Side-chain swaps in a nanobody against Endonuclease V

The starting design is a 116-residue nanobody that sits against a largely helical face of Endonuclease V from Thermoprotei. All structures and binding outcomes here come from prediction, and none has been measured.

Target sequence: MSIDLGYVFVERLDFKKARVVQEELSKRVIVEDKFIFPPKFIAGLDISYKKGKAVACCVILDYETLNVTEVRLVKEEVRIPYVPTFLAYRELPYYVYLCYDLKNRNDIVVFVDGHGLAHPRKMGIACHLGVTLNIPTVGVAKKILVGKIKTIDNKKYLALNDEIIVAVIIEREKHSPIYVSPGHRVSLKTAEKLVLRTLTSKYRLPKPIQLAHFYSKKESKRI

Starting nanobody: QLQLVESGGGLVQAGGSLRLSCTASGSTFDMGWFRQGPGKEREFVAYIYFTGIITYYADSVKGRFTISRDNAKNTLYLQMNSLKSEDTAVYYCAARGLLKGNLVVWGKGTRVTVSS

In silico complex, binder last:
């Protein structure tokens, strides 16, 4: 399968600029609580792929009750081949589209299925989204991307270069671990607190992300 | 479909200035300017991220050109100062839409001629 030559040239420039953009944006990530705590709302993002299409979903919950207040969906055809090093750039525009009106808010925290600081450049998808829209974000991942497990006072974390703590590991008896890392404008301690409040006994992932996955998967089957 | 329309090109004396505009038919993610001089391949000029905070320039224009954007108007700008004959080219706007984010859309171009 040949790639459009015009796109290939832009793609190579985009690769170099994408890395430099990540490096510059990483300097703007804030890992301190810069939002109203407790937030009024908590949101979850997920994207499902099926038969050359992407379905992205944002579910917004009332933080106190954990009841759904809004579900947002977008379906788009994916015509460009999957390239592993571009996953964040492939997904980020859809999340920006879904969350555009949340820009600059301080009463909502957005959970993203993926990493925040626990990333080779400390710029996972949750950080990227958070800085781009200037909203509080938290990354909730199912697998380790970088870092080594470090135990401090009977709690497990992911550490970069043996010293820089980038995620907390939440272990529960009947579920595989999840890896919680700050995105933007949320400290690690608060990110853990927000995730723990939204976990249910039935599911591995916190309610906002679990529902976003449910709706995105349900919609992708109708394709 | 996302569509891009450039304007602001024209004839200018060396040392002069021009401001190019590019209006998009919808919301865009990152954007940039490229140019193609006579008998030359299209080359990168400037890049701007969604927020406008992050920009990059080709070495040949650094310090002379300024890229900016107004997301409320879906418009990209290129302020070109201290123009040189080497800047003579057709200037193209390029953008990545928020939807179908893997596709880059190009404008038709606007011609800039720098006379000695």
């Amino acid at each position: 399968m040949s790639i459009d030559l015009g796109y290939v040239f832009v793609e190579r420039l985009d690769f170099k600029k994408a890395r430099v953009v990540q490096e510059e944006l990483s300097k703007r990530v804030i890992v301190e609580d810069k939002f109203i705590f407790p937030p009024k709302f908590i949101a979850g993002l997920d994207i499902s792929y099926k038969k050359g299409k992407a379905v992205a979903c944002c579910v917004i919950l009332d933080y106190e009750t954990l009841n759904v207040t809004e579900v947002r969906l977008v379906k788009e055809e994916v015509r460009i081949p999957y390239v592993p090093t571009f996953l964040a750039y492939r997904e980020l525009p859809y999340y920006v589209y879904l969350c555009y009106d949340l820009k600059n808010r301080n009463d909502i925290v957005v959970f993203v299925d993926g990493h925040g600081l626990a990333h080779p450049r400390k710029m996972g998808i949750a950080c990227h989204l958070g800085v781009t829209l200037n909203i509080p974000t938290v990354g909730v991942a199912k697998k380790i991307l970088v870092g080594k497990i470090k135990t401090i006072d009977n709690k497990k974390y992911l550490a970069l270069n043996d010293e820089i703590i980038v995620a907390v590991i939440i272990e529960r008896e009947k579920h595989s671990p999840i890896y919680v890392s700050p995105g933007h404008r949320v400290s690690l301690k608060t990110a853990e607190k927000l995730v723990l409040r939204t976990l249910t006994s039935k599911y591995r992932l916190p309610k906002p992300i679990q529902l976003a996955h449910f709706y995105s998967k349900k919609e992708s089957k109708r394709i | 479909q996302l569509q891009l329309v450039e304007s602001g090109g024209g004839l200018v004396q060396a040392g002069g200035s021009l401001r190019l505009s590019c209006t998009a038919s919808g919301s865009t993610f990152d954007m940039g300017w490229f140019r193609q001089g006579p008998g030359k391949e299209r080359e990168f000029v400037a890049y701007i991220y969604f927020t406008g905070i992050i920009t990059y320039y080709a070495d040949s224009v650094k310090g002379r050109f300024t890229i900016s954007r107004d997301n409320a108007k879906n418009t990209l700008y290129l302020q070109m100062n201290s123009l040189k004959s080497e800047d003579t080219a057709v200037y193209y706007c390029a953008a990545r839409g928020l939807l179908k984010g893997n596709l880059v859309v190009w404008g038709k171009g606007t011609r800039v001629t720098v006379s000695s």

Numbering is sequential along each chain and follows no antibody scheme. In the binder's first binding loop, CDR1, Phe29 rests on target Leu92 and Pro93. CDR2 spans the target helices bearing Val21, Leu25 and Thr132, while CDR3 reaches target Tyr97 and the strand at Glu76, and its Arg96 forms a salt bridge with target Asp14. Each mutant is made from, and compared with, the best design so far, called the template.

How does swapping binder Tyr49 to Phe rate? Most likely harmful, by prediction. This CDR2 tyrosine lies against target Val21, Leu25 and Thr132 and hydrogen bonds to His128 and Thr132. Phenylalanine keeps the ring but lacks the hydroxyl, and the mutant cannot be placed reliably, suggesting that those bonds help anchor the loop.

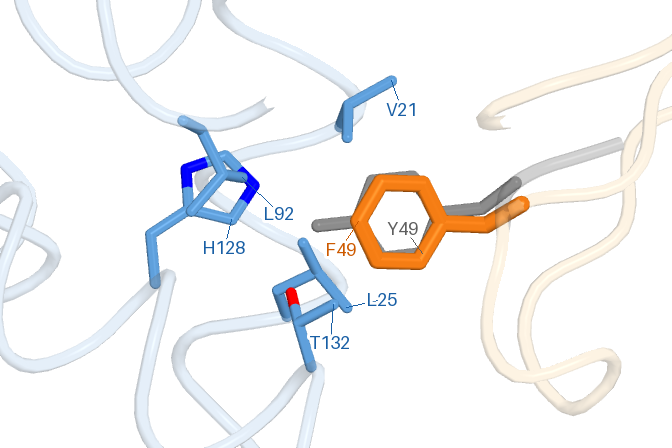
Tyr49 to Phe, with the old side chain gray, the new one orange, and target Val21, Leu25, Leu92, His128 and Thr132 blue. These views use one predicted model apiece and draw its polar contacts as dashes; a bond that most other predictions lack is treated as absent in the text.

Is the binder improved by Ser27 to Arg? In the model it appears so, and this mutant becomes the template. The CDR1 serine has no steady partner, whereas arginine reaches target Tyr100, and binder Tyr47 gains contact with target Phe9. A long, positively charged side chain suits an aromatic ring, which may explain the gain.

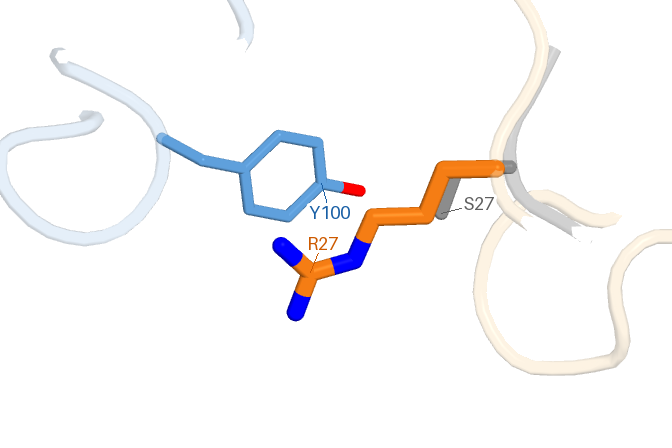
Ser27 to Arg, shown with target Tyr100.

True or false: would swapping binder Leu99 to Asn boost affinity? False; predicted affinity goes down. This CDR3 leucine touches target Val74, Glu76, Tyr94 and Tyr97, and asparagine keeps only Tyr97. Binder Lys100 also loses its backbone hydrogen bond to target Glu76, although binder Arg96 gains one to the backbone of target Tyr89. A polar amide seems a poor fit for this largely nonpolar patch.

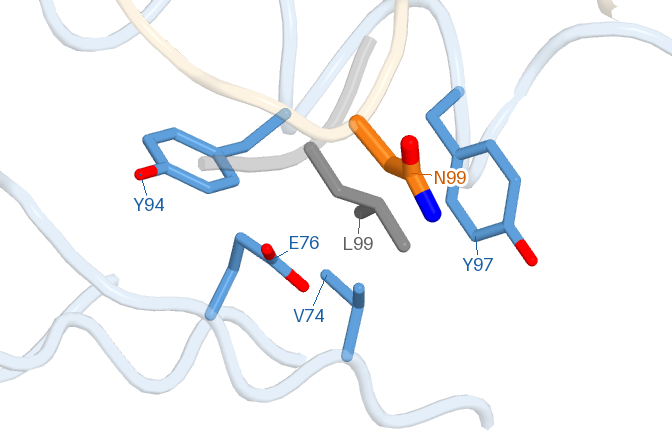
Leu99 to Asn, with target Val74, Glu76, Tyr94 and Tyr97.

Does swapping binder Arg27 to Tyr do anything to binding? Yes, it is predicted to weaken it. Both side chains meet target Tyr100, but binder Leu99 loses touch with target Tyr94. Reaching Tyr100 is apparently not enough, and arginine's charge or flexibility may matter.

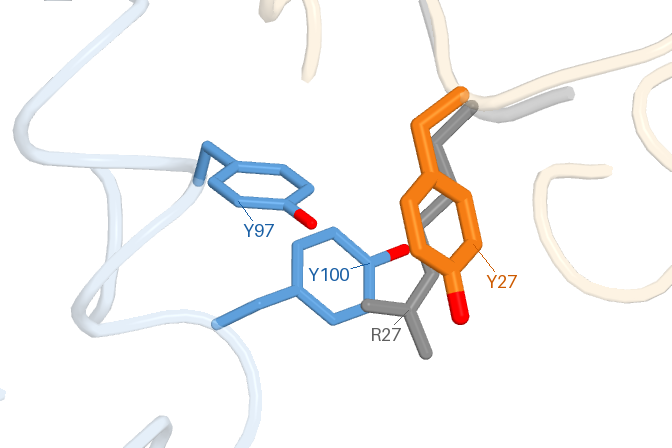
Arg27 to Tyr, with target Tyr97 and Tyr100.

Would the Arg96 to Tyr mutant bind less well than the template? Yes, far less well, by prediction. In the current template this CDR3 arginine lies against target Val10, and with tyrosine the model finds no dependable arrangement. That contact alone does not explain so large a loss.

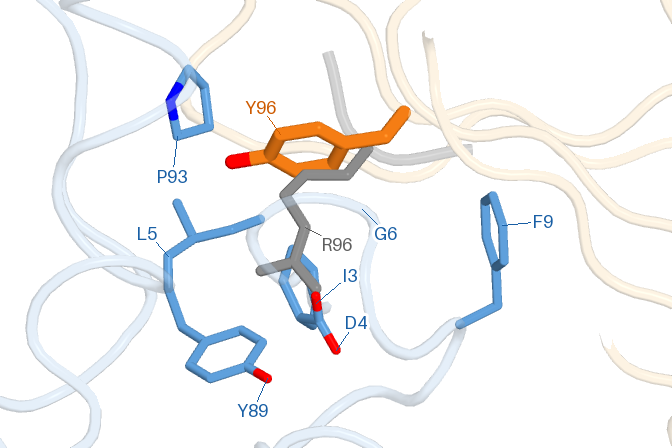
Arg96 to Tyr, with target residues including Asp4, Phe9, Tyr89 and Pro93.

Does swapping binder Tyr49 to Asn reduce binding? Yes, modelled binding falls sharply. Tyrosine covers target Val21 and Leu25 while hydrogen bonding to His128 and Thr132, and the mutant's placement is uncertain. Asparagine is probably too short to do either job, consistent with the milder loss when phenylalanine preserves the ring.

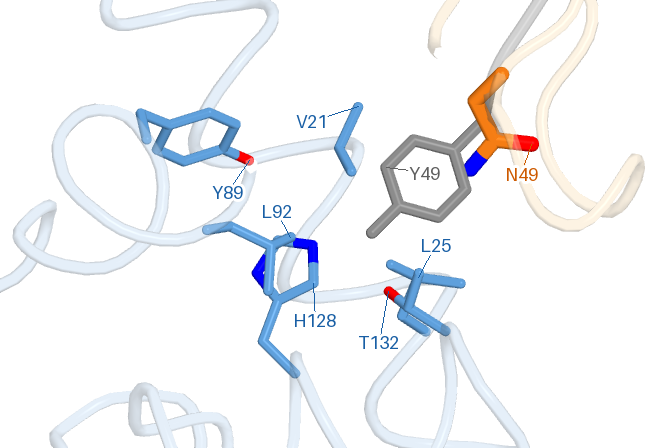
Tyr49 to Asn, with target residues including Val21, Leu25, His128 and Thr132.

How does swapping binder Arg96 to Ile rate? Very harmful, the prediction indicates. Isoleucine might seem a natural partner for target Val10, which the arginine touches, yet no convincing complex emerges. Nonpolar contact alone appears unable to replace arginine's reach or charge.

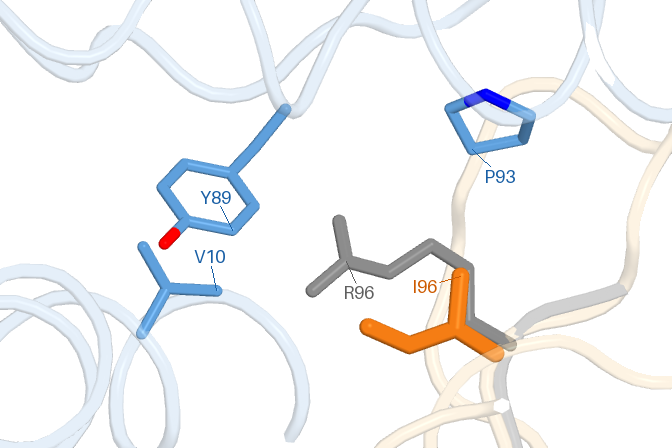
Arg96 to Ile, with target Val10, Tyr89 and Pro93.

Is the binder improved by Asp30 to Trp? It appears not; predicted binding worsens greatly. The small CDR1 aspartate sits against target Phe9. Tryptophan could in principle stack on that ring, but the mutant has no reliable position on the target, perhaps because there is too little room.

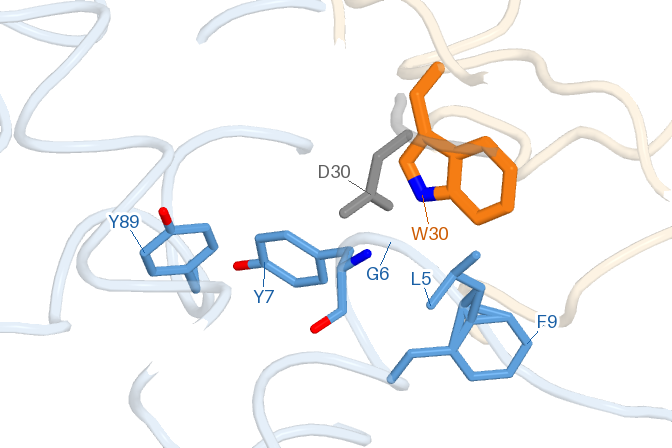
Asp30 to Trp, with target residues including Tyr7, Phe9 and Tyr89.

True or false: would swapping binder Asp30 to Ile raise affinity? False; computed affinity drops steeply. Aspartate's contact with target Phe9 again gives way to an uncertain complex. Isoleucine is much smaller than tryptophan, so bulk is unlikely to be the whole explanation.

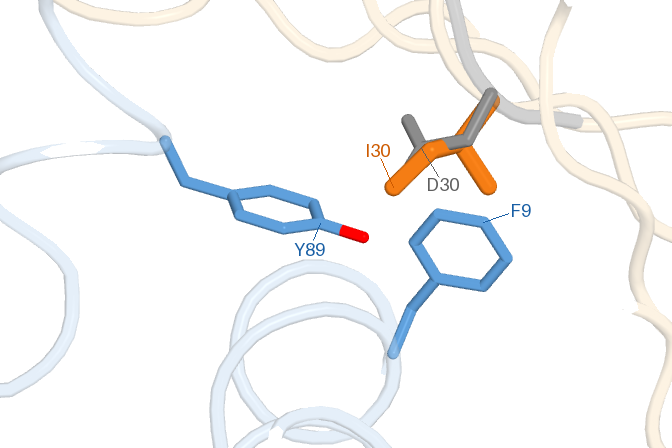
Asp30 to Ile, with the mutant laid onto the template's pose beside target Phe9 and Tyr89.

Does swapping binder Asp30 to Tyr affect binding at all? Yes, it greatly weakens it in the model. Tyrosine offers target Phe9 an aromatic partner, but this mutant cannot be docked with confidence either. All three replacements add size and remove a negative charge, so either property may matter; the contacts do not settle which.

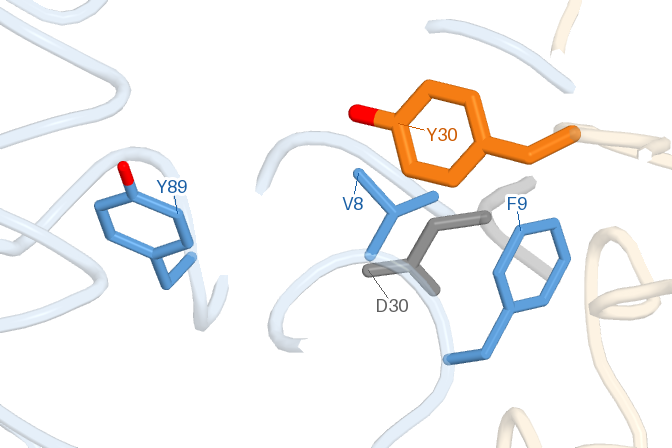
Asp30 to Tyr, with target Val8, Phe9 and Tyr89.

Would the Gly101 to Lys mutant bind less well than the template? Yes, it is expected to bind far less well. This CDR3 glycine only grazes target Glu76, Ile80 and Tyr94. Lysine merely brushes Glu76 despite their opposite charges, and the binder shifts, bringing its Arg96 against target Phe9. The loop may need glycine's small size or backbone freedom.

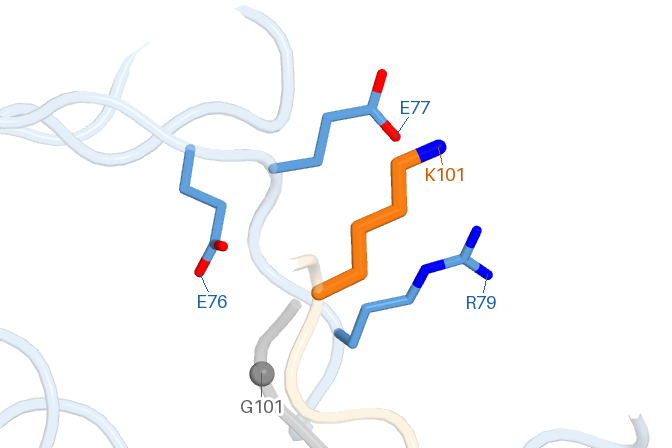
Gly101 to Lys, with the old binder laid onto the new pose beside target Glu76, Glu77 and Arg79.

Does swapping binder Lys100 to Arg reduce binding? No, it increases predicted binding, and the swap joins the template. Arginine keeps this CDR3 position's backbone hydrogen bond to target Glu76 but loses lysine's packing there. Binder Gly101 adds a backbone bond to Glu76, while binder Phe29 and Tyr56 gain target Val96 and Val21, respectively. With the charge unchanged, the benefit may come indirectly from how the binder settles.

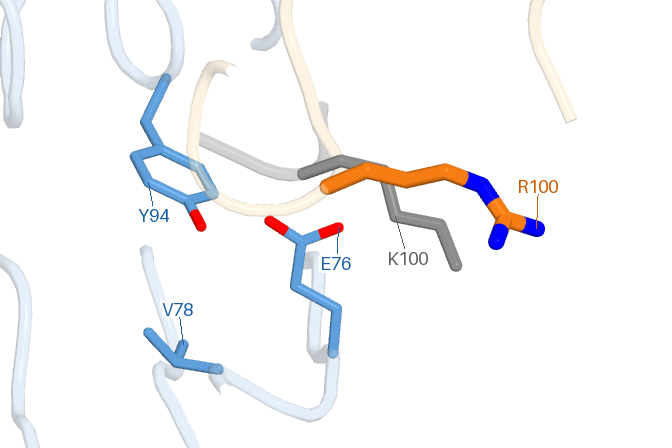
Lys100 to Arg, with target Glu76, Val78 and Tyr94.

How does swapping binder Arg96 to Ser rate? Most likely very harmful, according to the model. Arginine now leans on target Tyr89, whereas serine finds no steady partner. Binder Phe29, Phe50 and Tyr56 also lose target Val96, Leu133 and Val21, respectively. Since aromatic, branched and small replacements all fare badly, arginine may help seat the wider interface.

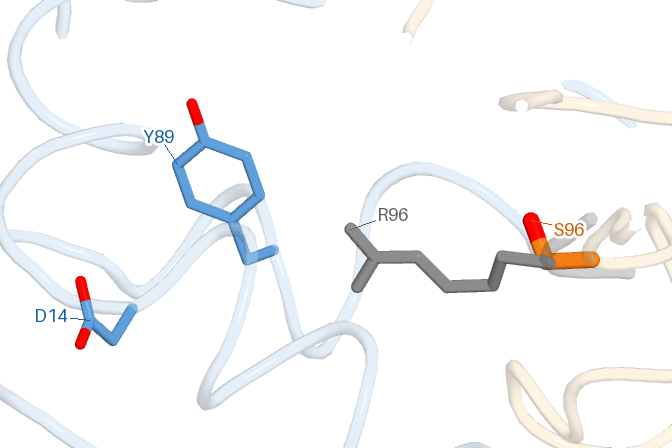
Arg96 to Ser, with target Asp14 and Tyr89.

Is the binder improved by Asn102 to Gly? By prediction it appears so, and the swap is carried forward. The CDR3 asparagine touches target Pro93, while glycine makes no lasting contact. The binder shifts: its Val104 meets target Glu11, its Phe34 and Ala94 leave Phe9, and its Tyr56 leaves Val21. These contacts do not explain the gain, though glycine may let the loop turn with less strain.

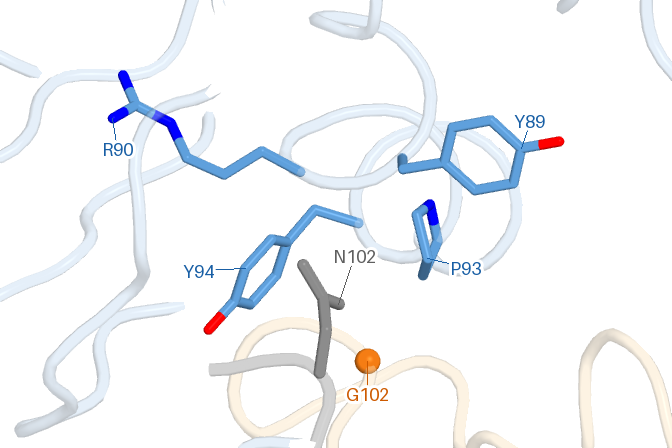
Asn102 to Gly, with target Tyr89, Arg90, Pro93 and Tyr94.

True or false: would swapping binder Arg100 to Lys boost affinity? False; predicted affinity stays about level, and the template keeps arginine. Both residues bond to target Glu76 through their backbone. As the binder shifts, its Tyr56 trades target Lys17 for Leu5, its Phe44 leaves Lys17, and its Leu98 leaves target Tyr100. Arginine's earlier advantage seems to depend on the surrounding loop.

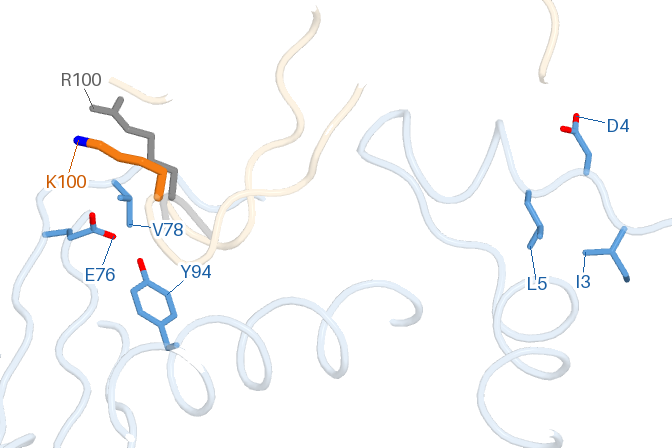
Arg100 to Lys, with target residues including Leu5, Glu76, Val78 and Tyr94.

Does swapping binder Gly102 to Val do anything to binding? Yes, it is predicted to weaken it greatly. Unlike glycine, valine engages target Phe86 and Arg90, and the shifted binder gains contacts with Phe9 and Val74. However, binder Gly101 loses a backbone hydrogen bond to target Tyr94, and binder Phe29 and Val104 lose Val96 and Glu11, respectively. Valine's branched side chain may distort a turn that asparagine tolerates and glycine suits best.

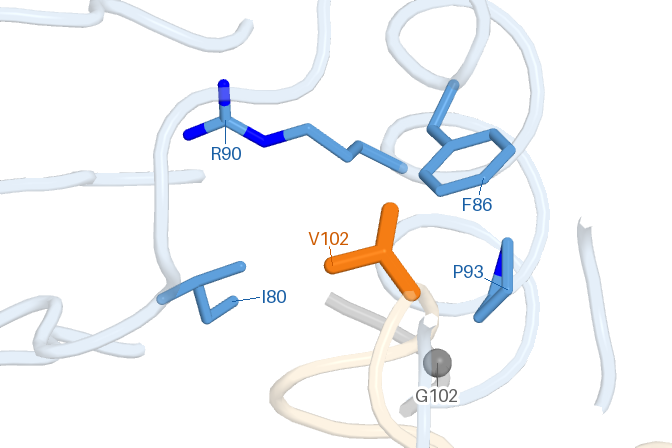
Gly102 to Val, with target Ile80, Phe86, Arg90 and Pro93.

Would the Ile54 to Phe mutant bind less well than the template? Yes, less well in the model. Both CDR2 side chains contact target Val21, Glu24 and Leu25. The binder moves, gaining contacts with target Phe9 and Arg28, while its Leu98 leaves target Tyr100 and its Val104 leaves Glu11. The larger ring may fit this helix only at a cost to CDR3.

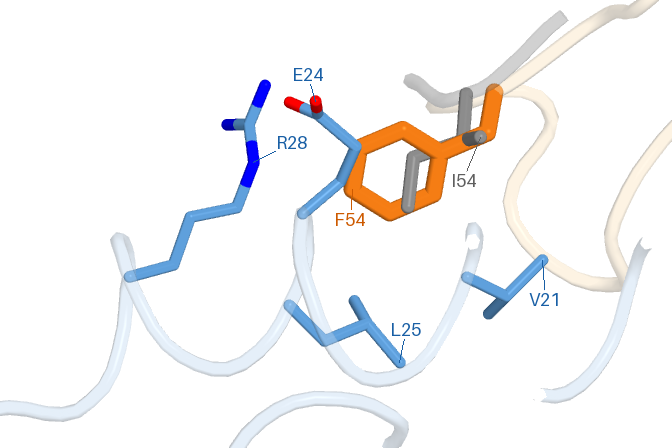
Ile54 to Phe, with target Val21, Glu24, Leu25 and Arg28.

Does swapping binder Phe29 to Leu reduce binding? No, computed binding increases, and this mutant becomes the template. The CDR1 phenylalanine touches target Leu92 and Val96, and leucine keeps only Leu92. The binder resettles, with its Phe34 regaining target Phe9 while its Phe50, Tyr56 and Val104 lose Val96, Lys17 and Glu11, respectively. A smaller nonpolar side chain may fit more comfortably, though the contacts alone do not account for the gain.

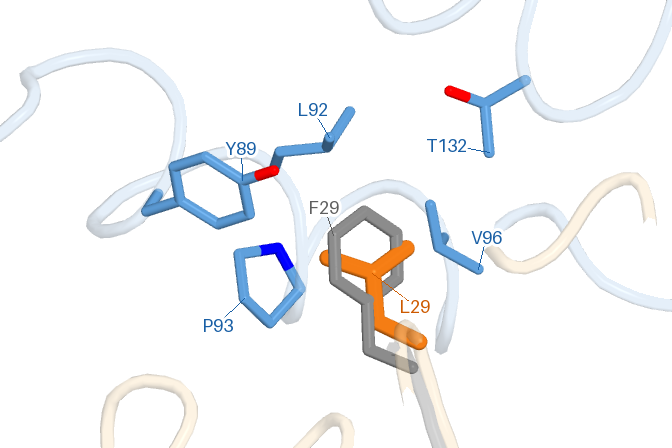
Phe29 to Leu, with target Tyr89, Leu92, Pro93, Val96 and Thr132.

The best design overall carries Ser27 to Arg, Phe29 to Leu, Lys100 to Arg and Asn102 to Gly. It ranks far above the start, and its interface is predicted with confidence.

Best nanobody: QLQLVESGGGLVQAGGSLRLSCTASGRTLDMGWFRQGPGKEREFVAYIYFTGIITYYADSVKGRFTISRDNAKNTLYLQMNSLKSEDTAVYYCAARGLLRGGLVVWGKGTRVTVSS

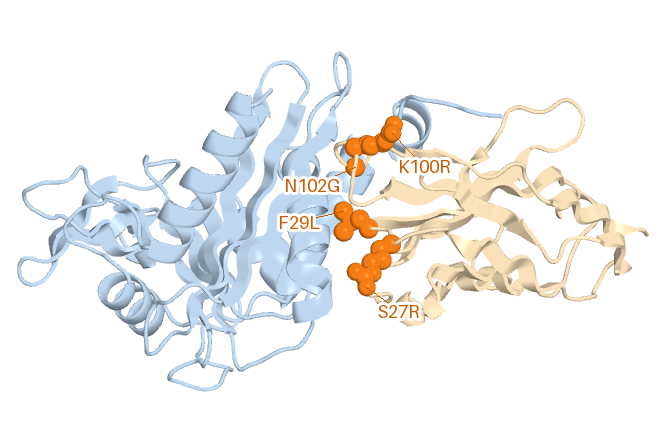
The whole final complex, with the target pale blue, the binder pale orange and the side chains that differ from the start as orange spheres.

Against this target, the predictions favor nonpolar packing held in place by hydrogen bonds. In CDR2, binder position 49 needs tyrosine, with a ring for target Val21 and Leu25 and a hydroxyl for His128 and Thr132, and position 54 prefers isoleucine to phenylalanine. In CDR1, they favor arginine at 27 against target Tyr100, leucine at 29 against Leu92, and aspartate at 30 beside Phe9.

In CDR3, they favor arginine at 96, leucine at 99 against target Tyr94 and Tyr97, and glycines at 101 and 102, which probably help the loop offer its backbone to target Glu76 and Tyr94. With Gly102 in place, arginine and lysine serve about equally at binder position 100. The swaps to avoid are those that trim binder Tyr49, replace Arg96, make Leu99 polar, put a larger nonpolar or aromatic residue at 30, or add bulk at either glycine, even when it brings new contacts.